Researcher: The target is a TFIIB-type domain-containing protein from Actinoplanes: MENATRFTDPGYGLWPFTAEILVRCPACEGLATVTKAPDSENGRTRRLTCTGCGHNTSWTAPTLPGGNSWSIPGARGPYDPYFHRPVWLRAGCCGGHSLWAYNVAHLDLLDRFIGAELRERGQWASCGEWTLIEALPLWMKAAKNRDELVRTIRRLRATLPG

The starting minibinder is: MSIFILKGVKIKSINIIRKKDFYIVEIYNEEGNPLIIFLKKQDDKIDSEFLMKVLIEEGASEEDAEEIVEFIVKELKKDDSESFTIKFN

Predicted complex (target, then binder):
């Protein structure tokens, strides 16, 4: 059991990108944001807020009695892990796949990796950490999909205000 | 090398991220968002009971869940290294 590597980009796993997730509002389908609730222990409670229609709701990850551990179950497709709403930054791509990102920073990381004409491995720390880039599906890494992916990323970025 | 299955989908890799007061276990599969498990540290001990429970709830067999938990606990005790990754090819 080997192949532990670390990519020296700013990313660890996917966790840092969950601090802010852009989603479709369950009430109005407009742009809503999932963030950590104020004062929540280690981000265990999340809030979904939509400034367009005023929709507001929260979710708290359950624990075992007496314990302080919690989890976010995996979701299929491009959905936030807490309210299971479709992420805002999502689009069909590359023969039936779905390109998605939690937020602009996540999308920008994908843009830098996918947009590179020569994808060289950066220096890797040897501590065995698995990066978000290493976890990407093979279709996102295929050279044949690069141009469509780059165009799709650009289109998604244009959907955001400002 | 063992093949581990969650909800009928093979696990591609498991990241163990060591933080000051907790561990983050990220379980990546071939098709979806990772399962993210936030394990609070108590006296430098991992909350293995919670980890076991989550794995079973997400569809691992009891045998697979026990093997995964045992491996993670063993690796965390081995040399106090920072984070590590388990890859399944």
């Amino acid at each position: 059991m080997e192949n532990a590597t670390r990519f020296t980009d700013p990313g660890y796993g996917l966790w840092p990108f969950t601090a802010e997730i852009l989603v479709r509002c369950p009430a109005c389908e407009g742009l809503a944001t999932v963030t950590k609730a104020p004062d929540s222990e280690n981000g265990r409670t999340r809030r979904l807020t939509c400034t367009g229609c005023g929709h507001n709701t929260s979710w708290t990850a359950p624990t075992l009695p007496g314990g302080n551990s919690w989890s976010i179950p995996g979701a299929r497709g491009p959905y936030d892990p807490y309210f299971h709403r479709p992420v805002w930054l999502r689009a069909g791509c590359c023969g039936g796949h779905s390109l998605w990102a939690y937020n602009v920073a996540h999308l920008d990381l994908l843009d830098r990796f996918i947009g590179a004409e020569l994808r060289e491995r950066g220096q890797w720390a040897s501590c065995g950490e698995w990066t978000l880039i290493e976890a990407l599906p093979l279709w996102m890494k295929a050279a044949k999909n690069r141009d469509e992916l780059v165009r799709t990323i650009r289109r998604l970025r244009a959907t955001l205000p400002g | 090398m063992s093949i581990f299955i969650l909800k009928g989908v093979k696990i591609k890799s498991i990241n163990i991220i060591r933080k000051k007061d907790f561990y983050i276990v990220e379980i990546y599969n071939e098709e979806g968002n990772p399962l993210i498990i936030f394990l609070k540290k108590q006296d430098d001990k991992i909350d293995s009971e919670f980890l076991m429970k989550v794995l079973i709830e997400e569809g691992a067999s009891e045998e697979d869940a026990e093997e995964i938990v045992e491996f993670i606990v063993k690796e965390l005790k081995k040399d106090d290294s920072e984070s590590f990754t388990i890859k399944f090819n």

Modeller: Every structure and binding effect discussed here is predicted rather than measured.

Researcher: The first change is K87Y, where the binder's Lys87 rests against target Trp130. Would this variant lose grip on the target?

Modeller: No, its predicted grip tightens, and K87Y enters the parent sequence. Tyr87 packs against target Phe7 and Glu134 and forms a backbone hydrogen bond with Thr5. An aromatic ring probably suits this strand pairing better than a flexible lysine.

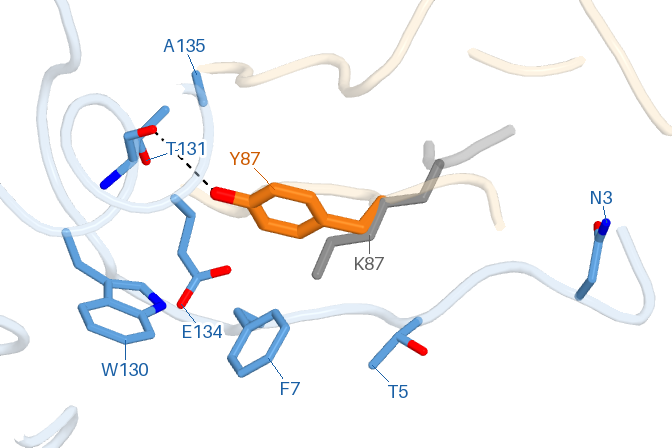
K87Y near target Thr5, Phe7, Trp130 and Glu134, with the old side chain gray, the new one orange and target residues blue. These views use one predicted model apiece and draw its polar contacts as dashes; a bond that most other predictions lack is treated as absent in the text.

Researcher: Next come P34Q, E58D, E75V and S83T. On the target, Pro34 contacts Leu14, Glu58 grazes Pro73 and Gly74, Glu75 forms a salt bridge with Arg6, and Ser83 hydrogen-bonds to Asp9 and Gly11. With these four binder residues replaced, is the complex more or less stable?

Modeller: Less stable in the prediction, so the parent sequence stays. The binder shifts, and its Gln34 meets target Trp15 and Ala75, but the other new residues make no lasting contact. Losing the bonds to target Arg6 and Asp9 may contribute.

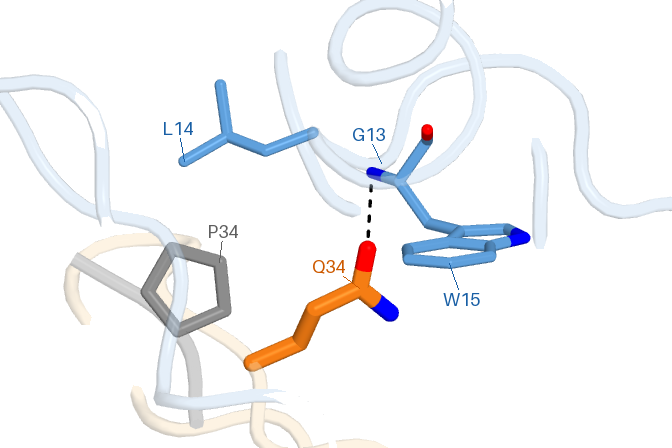
P34Q with target Gly13, Leu14 and Trp15.

Researcher: Take P34Q, E49Q, F50K and F88Q. Binder Pro34 touches target Leu14, Glu49 has no steady partner, Phe50 covers target Leu64 and Ser69 through Ser71, and Phe88 meets target Met1 and Ala4. What would you expect for binding strength?

Modeller: Probably a large drop, with no reliable bound arrangement predicted. Making two contacting phenylalanines polar plausibly removes important packing, though no single change can be blamed.

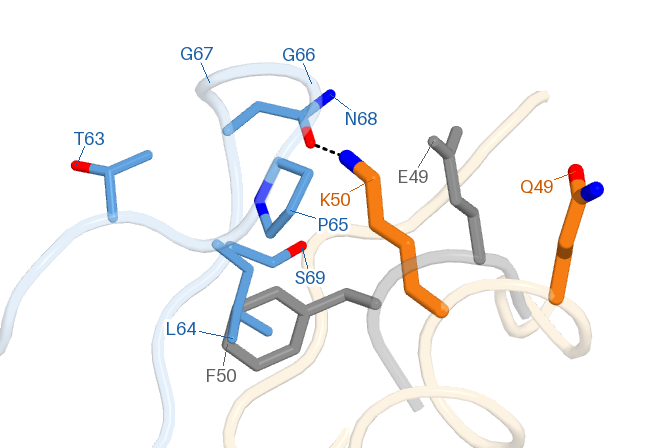
F50K and E49Q beside the target stretch from Thr63 to Ser69.

Researcher: Binder Leu39 only brushes target Ser69, and Ser81 skims target Arg6, Thr8 and Asp9. Would L39K with S81D lose grip?

Modeller: Yes, the predicted grip loosens sharply, and the binder cannot be placed with confidence. Such faint contacts do not explain so large a loss.

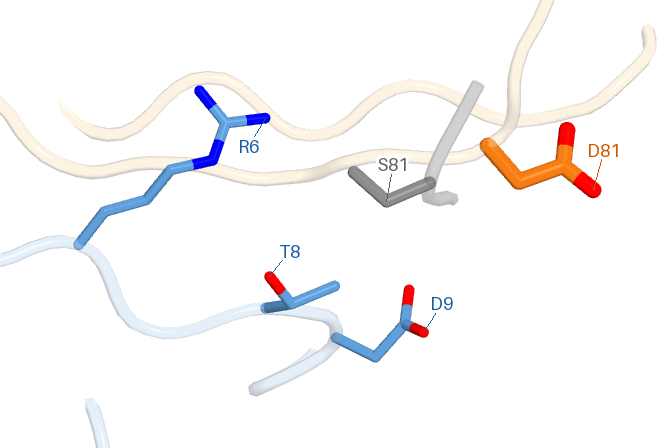
S81D, overlaid on the parent's pose, with target Arg6, Thr8 and Asp9.

Researcher: Consider K7F, N33E, P34A and E82K. Binder Lys7 grazes target Gly74, Asn33 touches target Ala75, Pro34 touches target Leu14, and Glu82's backbone bonds to target Asp9. Would the complex be more or less stable?

Modeller: More stable, as modelled, and all four join the parent sequence. Phe7 lies against target Gly74 and Arg6's distant counterpart in the chain, Arg76, while Glu33 forms a salt bridge with Arg76. Ala34 pairs backbones with target Ala75, and Lys82 only skims target Asp9. Giving Arg76 both an aromatic neighbour and an opposite charge may help, but the contributions cannot be separated.

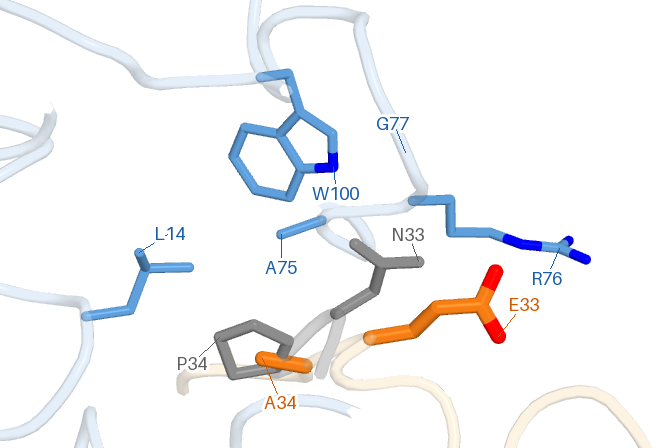
N33E and P34A with target Leu14, Ala75 and Arg76.

Researcher: Now E26R, E30H, F38V and F50T. Binder Glu26 hydrogen-bonds to the target backbone from Gly13 to Trp15, and Glu30 brushes target Pro137. Phe38 contacts target Trp15, Trp70 and Ile72, while Phe50 covers target Leu64 and Ser69 through Ser71. What should this do to binding, if anything?

Modeller: Probably weaken it greatly, as no convincing complex is predicted. Arginine cannot accept hydrogen bonds as glutamate does, and two smaller side chains likely leave gaps. Any of these could be responsible.

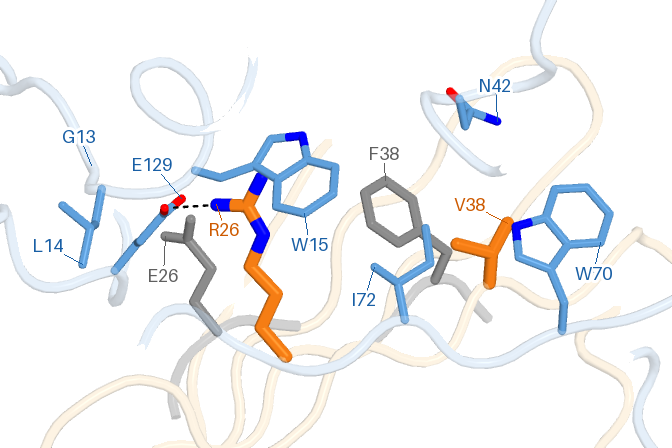
F38V and E26R with target Gly13, Leu14, Trp15, Trp70 and Ile72.

Researcher: Binder Ile37 sits against target Ser71. Would the I37G variant lose grip?

Modeller: Yes, its computed grip is far looser. Gly37 has no steady target contact, and binder Phe7 loses target Gly74. Glycine probably removes packing and makes this interface strand too flexible.

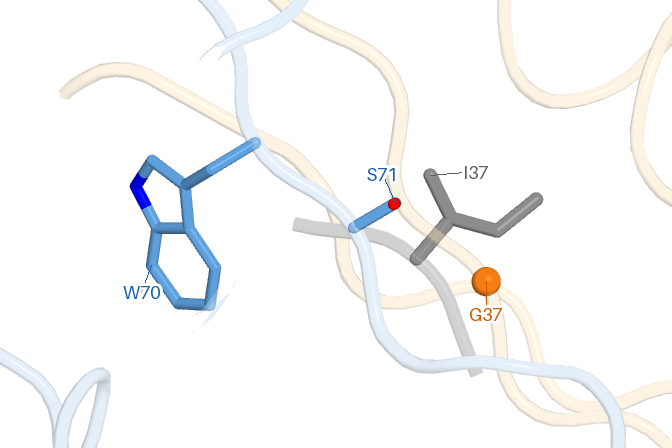
I37G with target Trp70 and Ser71.

Researcher: Binder Glu26 holds the target backbone from Gly13 to Trp15, and Ala34 pairs with target Ala75. With E26M and A34E, is the complex more or less stable?

Modeller: Much less stable, by prediction. Met26 packs against target Tyr12 and Trp15 without the hydrogen bonds. Glu34 keeps the backbone pairing and adds target Leu14 and Gly74. The lost Glu26 bonds are a likely cause, though A34E may share the blame.

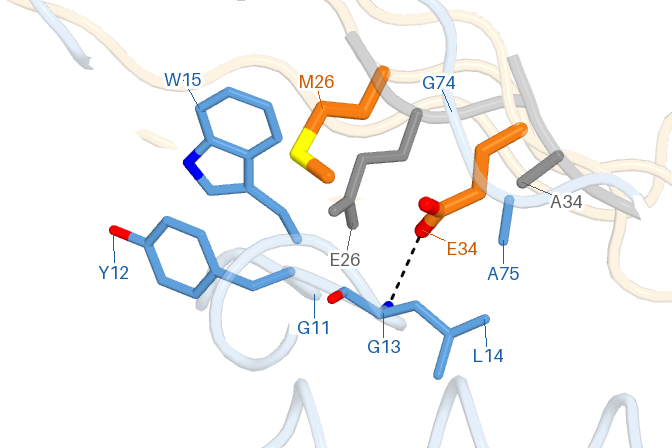
E26M and A34E with target Tyr12, Leu14, Trp15 and Ala75.

Researcher: What would you expect from L39K alone, given that binder Leu39 scarcely reaches target Ser69?

Modeller: Far weaker predicted binding, again without a trustworthy placement, so the damage does not require S81D. The leucine may support the binder's own fold, where a charge would be costly.

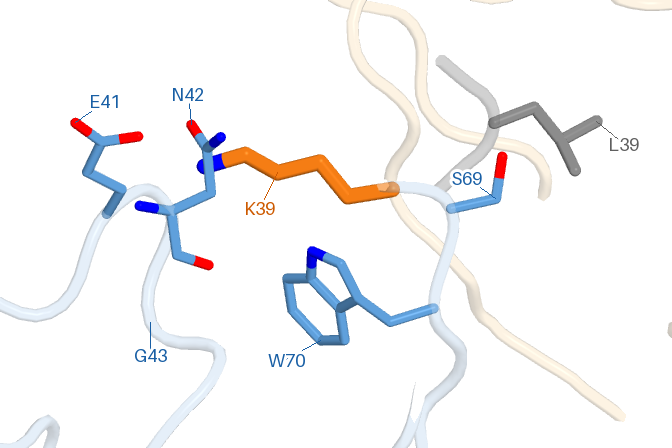
L39K, overlaid on the parent's pose, with target Asn42, Ser69 and Trp70.

Researcher: This round pairs F22H with E31L. Binder Phe22 leans on target Asn42, and Glu31 grazes target Pro137. Would the variant lose grip?

Modeller: Yes, its modelled grip loosens. His22 hardly reaches target Asn42, Leu31 has no stable partner, and binder Glu26 loses its bond to target Leu14. Reduced packing may matter, but neither change is isolated.

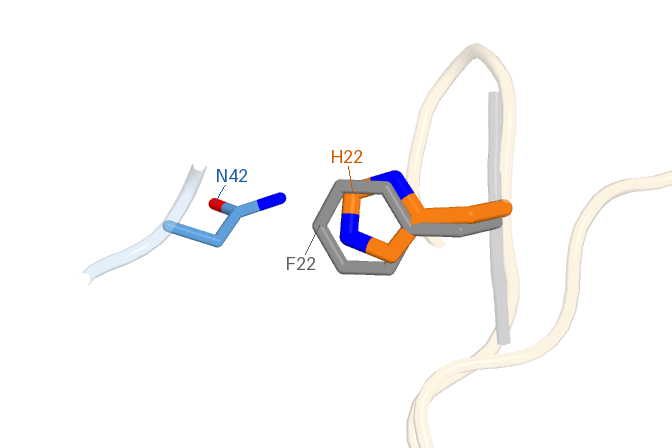
F22H with target Asn42.

Researcher: If only E31M went in, at that loop position beside target Pro137, would the complex be more or less stable?

Modeller: Less stable, the prediction says. Met31 still just grazes target Pro137, so local contacts offer little explanation. Both variants lacking Glu31 lose the bond from binder Lys19 to target Tyr12, which hints at an indirect effect.

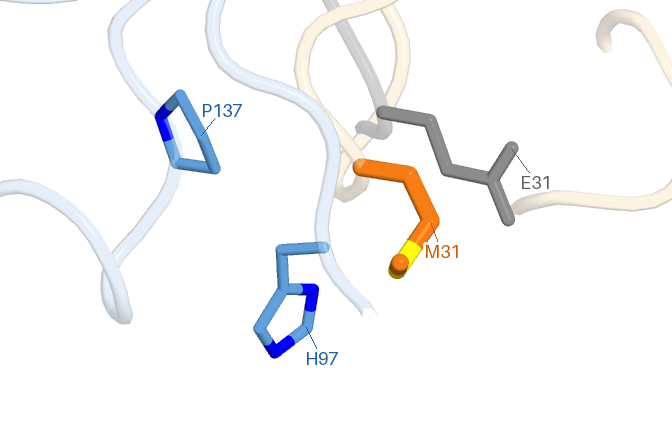
E31M with target His97 and Pro137.

Researcher: Next are E33L, I37E, E49K and K78W. Binder Glu33 bridges to target Arg76, Ile37 touches target Ser71, Glu49 touches target Leu64, and Lys78 skims target Arg6. What would you expect them to do to binding?

Modeller: Probably weaken it severely, with no dependable pose predicted. Losing the salt bridge and charging a hydrophobic strand position are both plausible causes among the four changes.

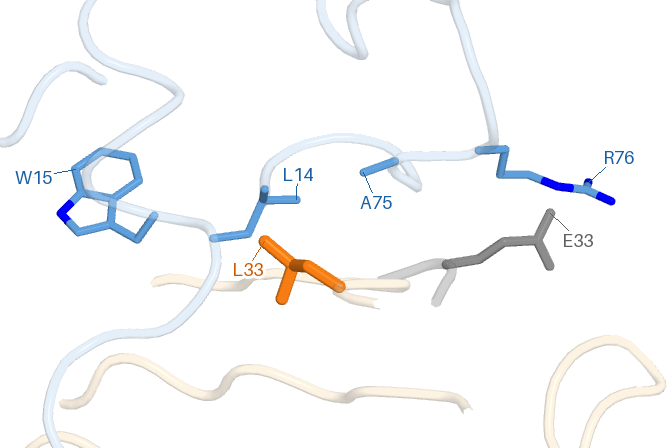
E33L, overlaid on the parent's pose, with target Ala75 and Arg76.

Researcher: Neither Ser13, on the binder's first strand, nor Glu66, on its second helix, steadily contacts the target. Would S13L with E66K lose grip?

Modeller: No, the predicted grip tightens, and both enter the parent sequence. Leu13 packs against target Glu134 and Ala135, while Lys66 makes no steady contact. Leucine probably reaches surface that serine cannot, although E66K could contribute indirectly.

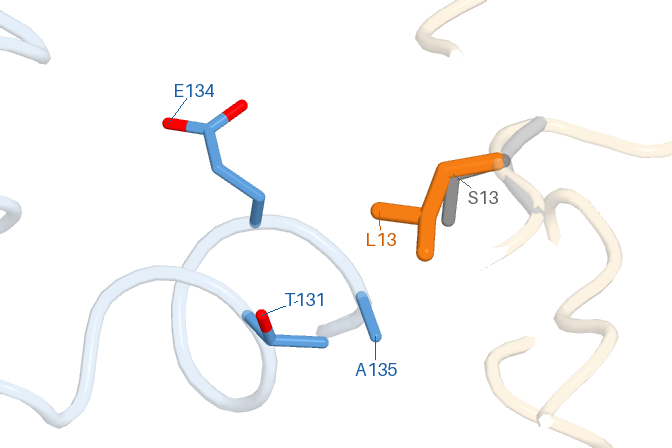
S13L with target Thr131, Glu134 and Ala135.

Researcher: Binder Phe84 rests on target Arg6 and Thr8. With F84E, would the complex be more or less stable?

Modeller: About equally stable, as computed, and the parent sequence keeps Phe84. Glu84 only brushes target Arg6, Phe7, Thr8 and Pro10. Attraction to the arginine may offset the lost packing.

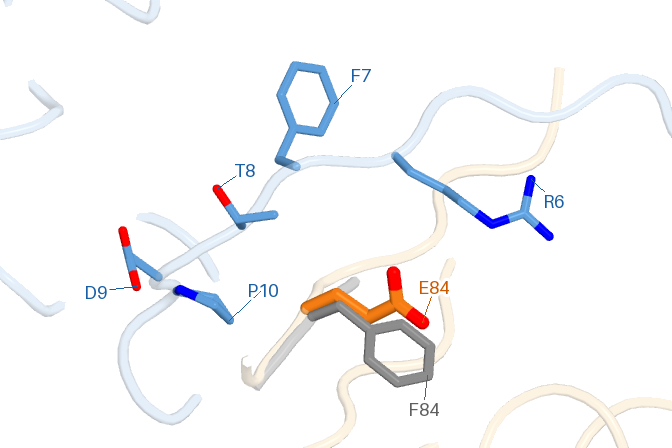
F84E with the target stretch from Arg6 to Pro10.

Researcher: Binder Phe38 packs against target Trp15 and Trp70 and pairs backbones with the latter. What would you expect F38I to do to binding strength?

Modeller: Probably weaken it, according to the prediction. Ile38 keeps the same partners and backbone bond, though binder Glu26 loses its bond to target Gly13. A flat ring may fit the two tryptophans better than a branched side chain.

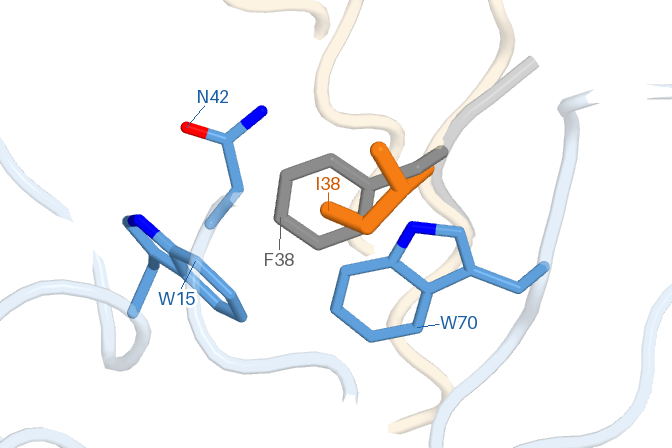
F38I with target Trp15, Asn42 and Trp70.

Researcher: Which design comes out best overall?

Modeller: The one carrying K7F, S13L, N33E, P34A, E66K, E82K and K87Y. It is predicted to bind far better than the start, with a confidently modelled interface: MSIFILFGVKIKLINIIRKKDFYIVEIYNEEGEALIIFLKKQDDKIDSEFLMKVLIEEGASEEDAKEIVEFIVKELKKDDSKSFTIYFN

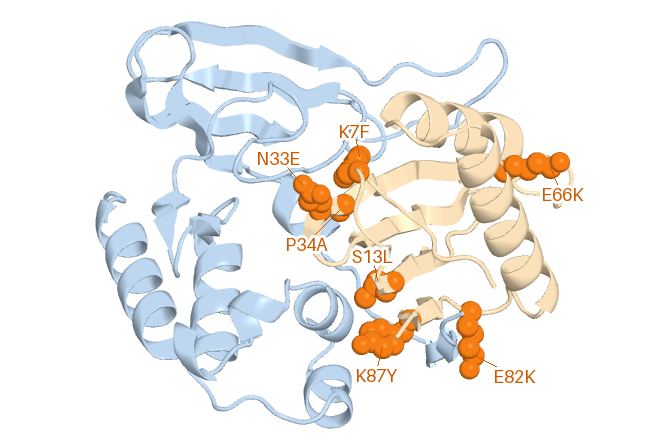
The whole final complex, with the target pale blue, the binder pale orange and side chains that differ from the start as orange spheres.

Researcher: What does this target want from a binder?

Modeller: The predictions favor backbone pairing along two stretches. Binder Ala34, Ile36 and Phe38 pair with target Ala75, Ile72 and Trp70, while binder Ser83, Thr85, Tyr87 and Asn89 pair with target Asp9, Phe7, Thr5 and Asn3.

Single changes in the binder support tyrosine over lysine at 87, an aromatic ring at 38, hydrophobic side chains at 37 and 39, and glutamate at 31. Position 84 tolerates either phenylalanine or glutamate.

Less certainly, grouped changes favor binder Glu26 against the target backbone from Gly13 to Trp15, Phe50 over target Leu64 and Trp70, Phe7 and Glu33 around target Arg76, and Leu13 beside target Ala135.

The predictions argue against glycine at binder position 37, lysine at 39, replacing Glu26, and stripping the rings from Phe38 or Phe50. They also warn that a residue with little target contact is not necessarily free to change.